Side-chain substitutions in a minibinder against a RAB6-interacting golgin

The target was a RAB6-interacting golgin from Saliceae, or possibly one domain of it.

Target sequence: MMMCIMDVKHVARRSSLGSLRRRRMCRQKRKNSERKLSRSIEKIRADMVEISEGQKRIRQGQMEVREKFEEISVEAAKLKEETSQICKQSAANQLRLDLMFEIVKARSEKDSAKDAFLTQKLRDLMAKQNMSKTQVV

Starting minibinder: DFDELLESFKRSGSIAGQQSVIEAYEQYKDELKRRLRRRKRLARRLERLADRLFRKLDSGDFSEDDFDDL

Here is the predicted structure of the unmutated complex.
Amino acid sequence: MMMCIMDVKHVARRSSLGSLRRRRMCRQKRKNSERKLSRSIEKIRADMVEISEGQKRIRQGQMEVREKFEEISVEAAKLKEETSQICKQSAANQLRLDLMFEIVKARSEKDSAKDAFLTQKLRDLMAKQNMSKTQVV
Amino acid sequence: DFDELLESFKRSGSIAGQQSVIEAYEQYKDELKRRLRRRKRLARRLERLADRLFRKLDSGDFSEDDFDDL
């Protein structure tokens, strides 16, 4: 069932030489496997470092974009406020011009009472505007 | 407008998409600056006109013809 007894003895002598070669080859194959495993581990470690550095660059890029967005948002709010102040100044100027036109009209119609009333109203308006006026830069 | 661009920024899931929204913000901001400069110039012109007309009115030289000279 196993080899013949004579074959076992002859195989044992030949097997003694073949066993030394087989053991040496086995040892070499195991060494090669261990070297391949070691190189694979180092490659995985290198890949993990590369992934980590890539993630760091992505996070830095996201932070830079958010910082730029915040900067733009602040400037937009400033422009909106400046626009509001210019609109208020323009409205105040328009009121003054409208009133001046009505005074000229009253004078051309020789309506002295209306002229005097509107002229005082203009003086009051200008006094109020001068008290409220801030220098817009 | 800025509110719509802000919502687009929040919805964007990529750095490239967010950069594209930021570039649209920059272009819109530059347009608002140009419009603001125009409004400032017009406001200053209106103020100078109002001051000139008021001096004429106060001196008694003002007439409807002075509007036509503008």
């Amino acid at each position: 069932m196993m080899m013949c007894i004579m074959d076992v003895k002859h195989v044992a002598r030949r097997s003694s030489l073949g066993s030394l070669r087989r053991r040496r080859m086995c040892r070499q194959k195991r060494k090669n496997s261990e070297r391949k495993l070691s190189r694979s581990i180092e490659k995985i470690r290198a890949d993990m470092v590369e992934i980590s550095e890539g993630q760091k660059r992505i996070r830095q890029g996201q932070m830079e974009v958010r910082e730029k967005f915040e900067e733009i948002s602040v400037e937009a709010a400033k422009l909106k406020e400046e626009t509001s102040q210019i609109c208020k100044q323009s409205a105040a100027n328009q009121l003054r011009l409208d009133l001046m036109f009505e005074i000229v009209k009253a004078r051309s119609e020789k309506d002295s009472a209306k002229d005097a009333f509107l002229t005082q109203k203009l003086r009051d308006l200008m006094a109020k505007q001068n008290m409220s006026k801030t220098q817009v830069v | 407008d800025f509110d719509e661009l802000l919502e687009s920024f929040k919805r964007s899931g990529s750095i490239a998409g967010q950069q594209s929204v930021i570039e649209a913000y920059e272009q819109y901001k530059d347009e608002l600056k140009r419009r603001l400069r125009r409004r400032k110039r017009l406001a200053r012109r209106l103020e100078r006109l109002a001051d000139r007309l008021f001096r004429k009115l106060d001196s008694g030289d003002f007439s409807e013809d002075d509007f036509d000279d503008l």

All structures and binding outcomes described here were computed rather than measured.

Step 1. For predicted binding to the target, the substitution L32->W was highly beneficial. L32, in the binder's second helix, had only grazed target L79. Tryptophan rested against target L79 and T83 and formed a hydrogen bond with T83, while binder F2 gained contact with target K80 and binder K29 with target L79. The indole probably filled space that leucine had left open, bringing both a broad nonpolar face and a hydrogen-bond donor. This variant became the incumbent.

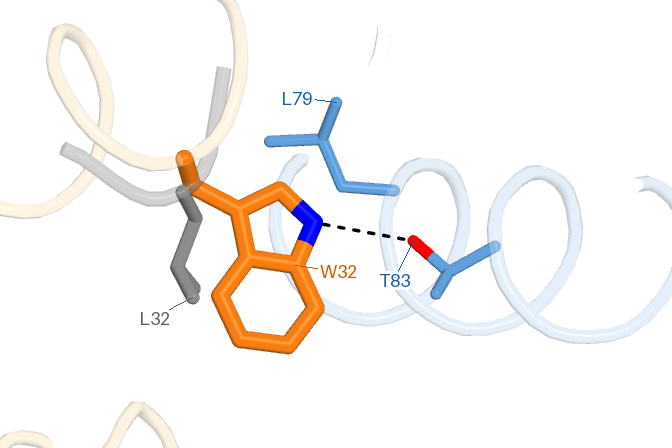
L32->W beside target L79 and T83, with the old side chain in gray, the new one in orange and target residues in blue. The close-ups each come from a single predicted structure, whose polar contacts are dashed; the text follows the consensus of the predictions, so the two can differ.

Step 2. The binder bearing E47->Q and F54->W, both in the second helix, was predicted to engage the target more tightly than the incumbent did. Q47 preserved the hydrogen bond to target Q89 and the contact with N93, but gave up a salt bridge to target K133. W54 lay against target M100, L122 and M126, as phenylalanine had, and also reached R123. Binder K40 newly packed against target E82, and binder L57 against target M100. The larger ring may have covered its nonpolar patch better, but neither substitution was tested alone. Both were carried forward.

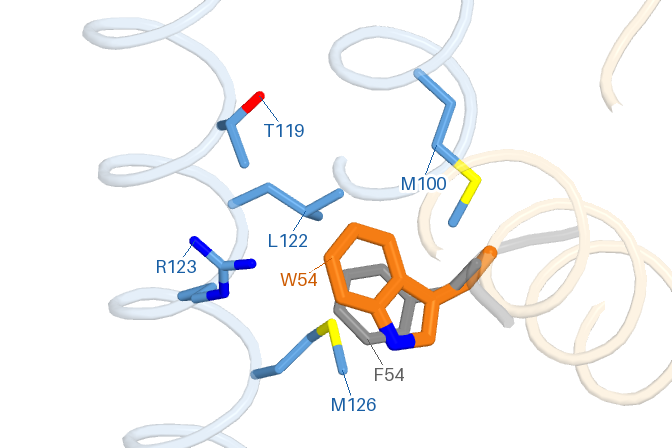
F54->W with target M100, T119, L122, R123 and M126.

Step 3. Modelling suggested that A43->V hindered recognition of the target. This second-helix alanine had made only slight contact with target I86, S90 and N93. Valine met target Q89, S90 and V136, with a backbone hydrogen bond to N93. Despite some gains elsewhere, packing was lost between binder K40 and target E82 and between binder L46 and target N93. The branched side chain may have been too bulky to let the helices settle together. Alanine was retained.

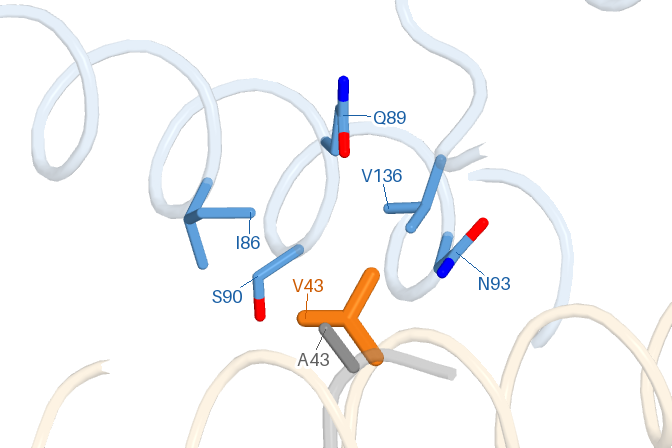
A43->V with target I86, Q89, S90, N93 and V136.

Step 4. For modelled binding, the combination of L36->P and K40->L was severely harmful. In the incumbent's second helix, L36 had lain against target E82, T83 and I86, while K40 touched I86 and formed a salt bridge with E82. The variant could not be placed reliably on the target, so its contacts were unknown. Proline probably disrupted the helix, and leucine could not supply the salt bridge, but their shares of the damage were not separated. Both were discarded.

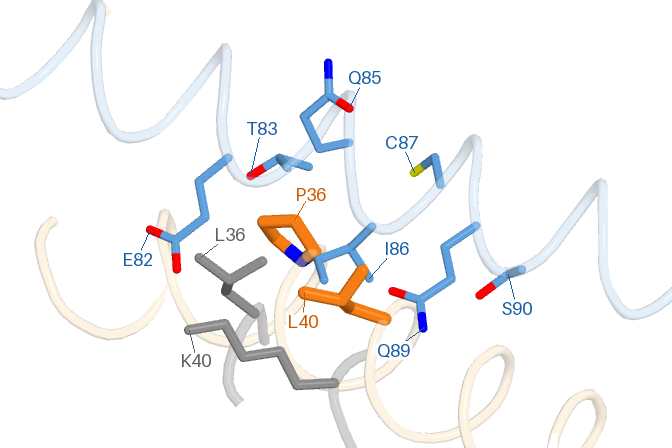
L36->P and K40->L, laid onto the earlier design's pose, with target E82, T83, Q85, I86, C87, Q89 and S90.

Step 5. The binder bearing A50->V was expected to engage the target about as tightly as the incumbent did. This second-helix position exchanged contact with target L97 for contact with N93, R96 and M126. Binder Q47 and D51 gained hydrogen bonds to target N93 and Q129, respectively, but D51 lost its salt bridge with target R96, and binder L46 parted from target L97. Gains and losses apparently cancelled, and the incumbent stood.

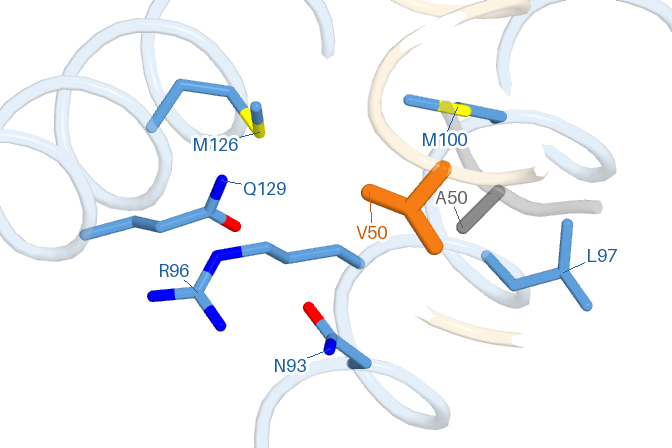
A50->V with target N93, R96, L97, M100, M126 and Q129.

Step 6. The model suggested that E26->K had little effect on recognition. E26, in the second helix, had formed a salt bridge with target K68 while lying near the like charge of target E75. Lysine merely brushed K68. Removing an attraction together with a repulsion plausibly left the balance unchanged, and the substitution was not kept.

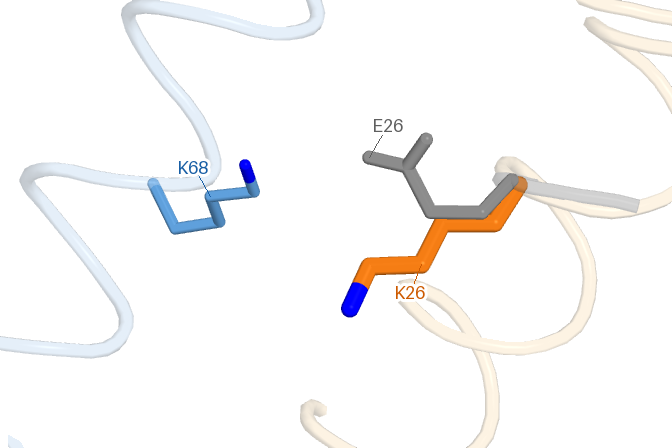
E26->K with target K68.

Step 7. For computed binding, the pairing of L53->N and F62->L was beneficial. In the second helix, L53 had scarcely reached target L97 and M100, whereas asparagine settled against both. In the following loop, leucine preserved phenylalanine's contact with target V104. Binder W32, A50 and E64 gained contacts with target K80, N93 and F101, respectively, although binder W54 and D58 lost their interactions with target R123. A small shift in how the binder sat may explain the gain, which could not be assigned to either substitution alone. The variant became the incumbent.

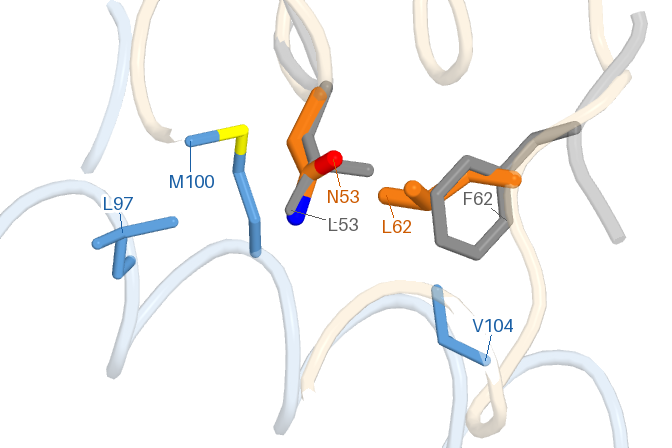
L53->N and F62->L with target L97, M100 and V104.

Step 8. With Y25->F and A50->V in its second helix, the binder was predicted to hold the target about as tightly as the incumbent did. F25 stayed against target I72 but lacked the hydroxyl that had bonded to target E75. V50 added target R96 and M126 to alanine's contacts with N93 and L97, while binder D51 again lost its salt bridge to R96. Extra packing may have offset the polar losses. Neither substitution was adopted.

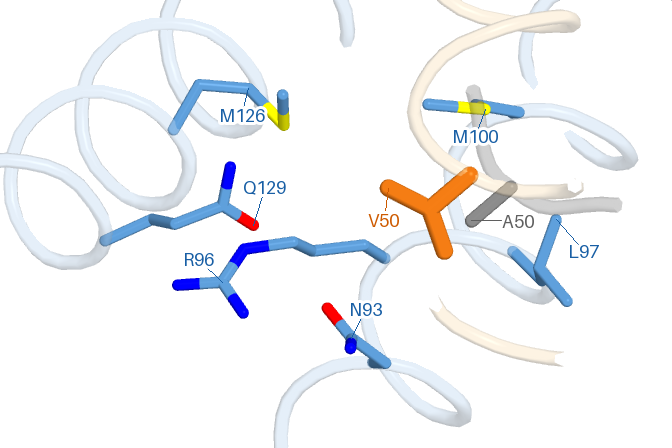
A50->V among target N93, R96, L97, M100, M126 and Q129.

Step 9. The calculations suggested that L49->I with E64->S left recognition essentially unchanged. Isoleucine met target L97 from the second helix as leucine had, so either aliphatic shape seemed adequate. In the loop, E64 had leaned on target F101, whereas serine only skimmed F101 and V104, with no evident net cost. The incumbent was retained.

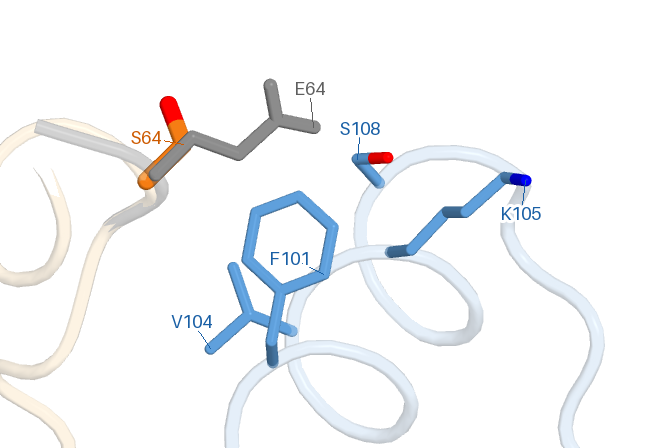
E64->S with target F101, V104, K105 and S108.

Step 10. For predicted binding, L6->R together with K33->E was inconsequential. R6, in the first helix, kept leucine's contact with target F69, and E33, in the second, kept lysine's contact with target L79. The methylene groups of the new side chains probably supplied enough nonpolar surface whatever the charge at their tips. Neither was carried forward.

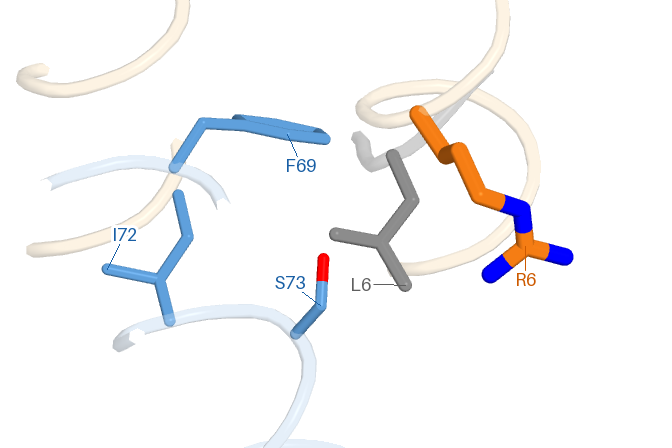
L6->R with target F69, I72 and S73.

Step 11. The binder bearing A50->V alone, now alongside N53 and L62, was computed to engage the target about as tightly as the incumbent did. Valine again added contacts with target R96 and M126, and binder Q47 and D51 formed hydrogen bonds with target Q129. However, D51 lost its salt bridge to target R96, and binder N53 drew away from target L97 and M100. The exchange appeared even, and alanine stayed.

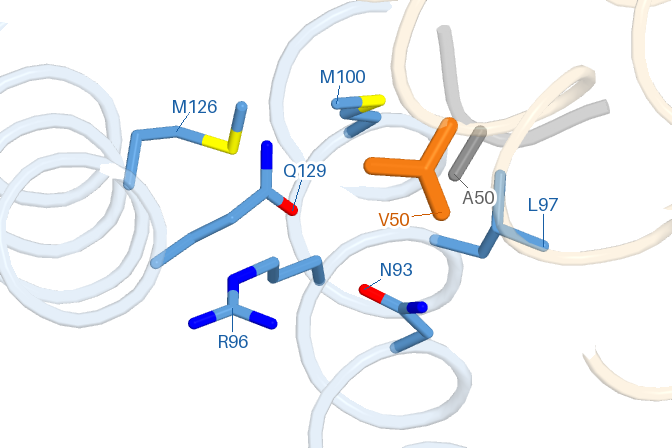
A50->V beside target N93, R96, L97, M100, M126 and Q129.

Step 12. Modelling indicated that Q47->T did not appreciably affect recognition. Threonine lost glutamine's packing against target N93 but maintained the hydrogen bonds to target Q89 and N93. Polar bonding may therefore have mattered more than side-chain length at this second-helix site. Glutamine was retained.

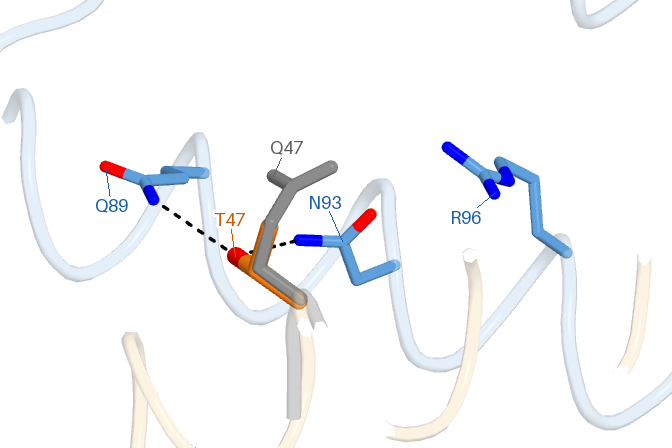
Q47->T with target Q89, N93 and R96.

Step 13. For modelled binding, L46->R made little difference. This second-helix leucine had contacted target S90, N93 and L97. Arginine gave up L97, lay along target S90, N93 and Q94, and formed hydrogen bonds with S90 and Q94. On this largely polar stretch, the new bonds probably made up for the lost nonpolar contact. The incumbent stood.

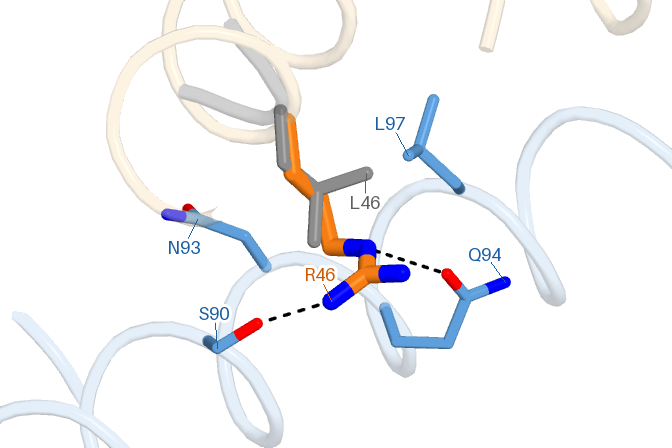
L46->R with target S90, N93, Q94 and L97.

Step 14. The binder bearing A50->E was predicted to bind about as tightly as the incumbent. Where alanine had touched target N93 and L97, glutamate kept L97, formed a hydrogen bond with N93 and made a salt bridge with target R96. Binder D51 lost its own bridge to R96, and binder Q47 its bond to target Q89, so the new interactions seemed merely to replace old ones. The substitution was not adopted.

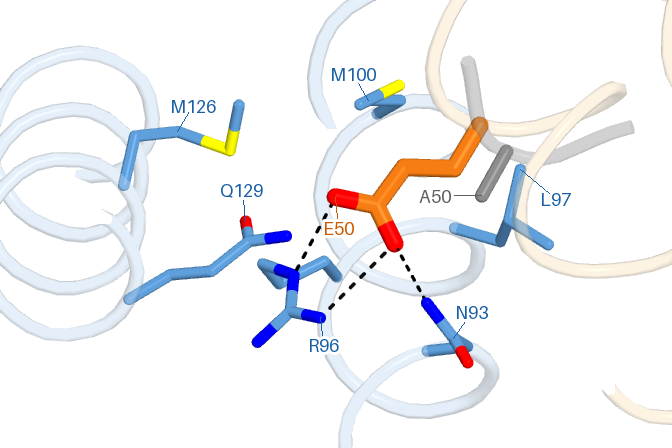
A50->E with target N93, R96, L97, M100, M126 and Q129.

Step 15. The model suggested that K10->E with K33->E had no appreciable effect on recognition. Like the lysines before them, E10 in the first helix touched target F69, and E33 in the second touched target L79. Both partners were nonpolar, which may explain why reversing the charges mattered so little. The lysines were kept.

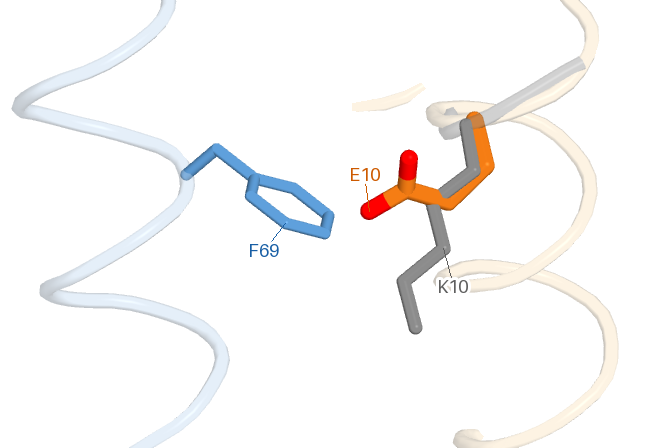
K10->E with target F69.

Step 16. For computed binding, L5->Y combined with A50->V was inconsequential. L5, in the first helix, had made no consistent contact, and tyrosine only grazed target F69. V50 once more reached target R96 and M126 in addition to N93 and L97. Among other shifts, target E75 gained a salt bridge with binder K33 but lost its hydrogen bond with binder Y25. These changes apparently balanced, and neither substitution was kept.

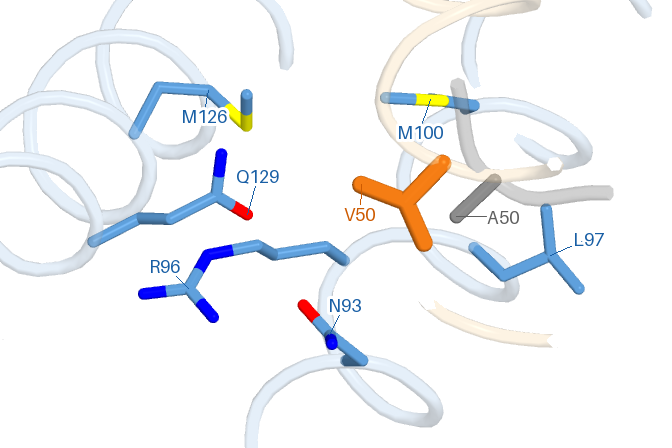
A50->V near target N93, R96, L97, M100, M126 and Q129.

The best design was the one from step 7, carrying L32->W, E47->Q, L53->N, F54->W and F62->L. It was predicted to bind far better than the starting design, and its interface was modelled with confidence.

Final minibinder: DFDELLESFKRSGSIAGQQSVIEAYEQYKDEWKRRLRRRKRLARRLQRLADRNWRKLDSGDLSEDDFDDL

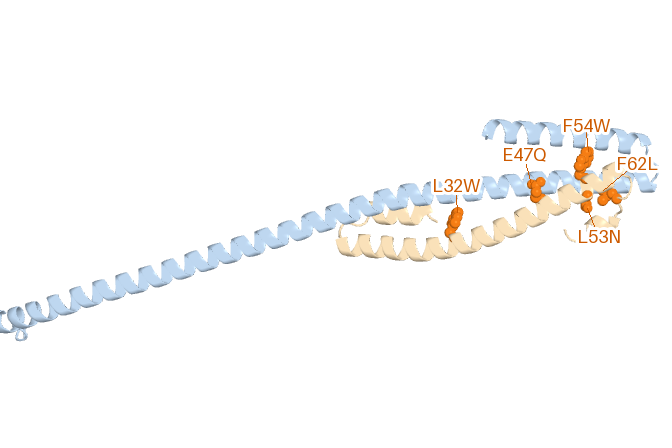
The whole final complex, with the target in pale blue, the binder in pale orange and side chains that differ from the start as orange spheres.

The predictions favored an extended, largely nonpolar contact along the target's helical surface. The clearest preference was for tryptophan at binder position 32, a large ring able to cover target L79 and form a hydrogen bond with T83. On one side of it, binder F2, F9, I22 and Y25 supplied aromatic or aliphatic surface to target V65, F69, I72 and A76. On the other, binder L36 met target T83, binder W54 covered target M100, L122 and M126, and binder L49, L57, L62 and F67 lined the target from L97 to V104. Hydrogen bonds from binder Q47 and salt bridges from binder K29, K40 and D51 to target E75, E82 and R96 accompanied this packing. Q47 with W54, and N53 with L62, were favored only as tested, in pairs.

The predictions also favored keeping binder position 43 small, and argued strongly against proline at 36 combined with leucine at 40. They tolerated, without rewarding, the charge changes tried at binder positions 6, 10, 26, 33 and 46, as well as threonine at 47. Alanine sufficed at position 50, where larger side chains made new contacts but displaced others.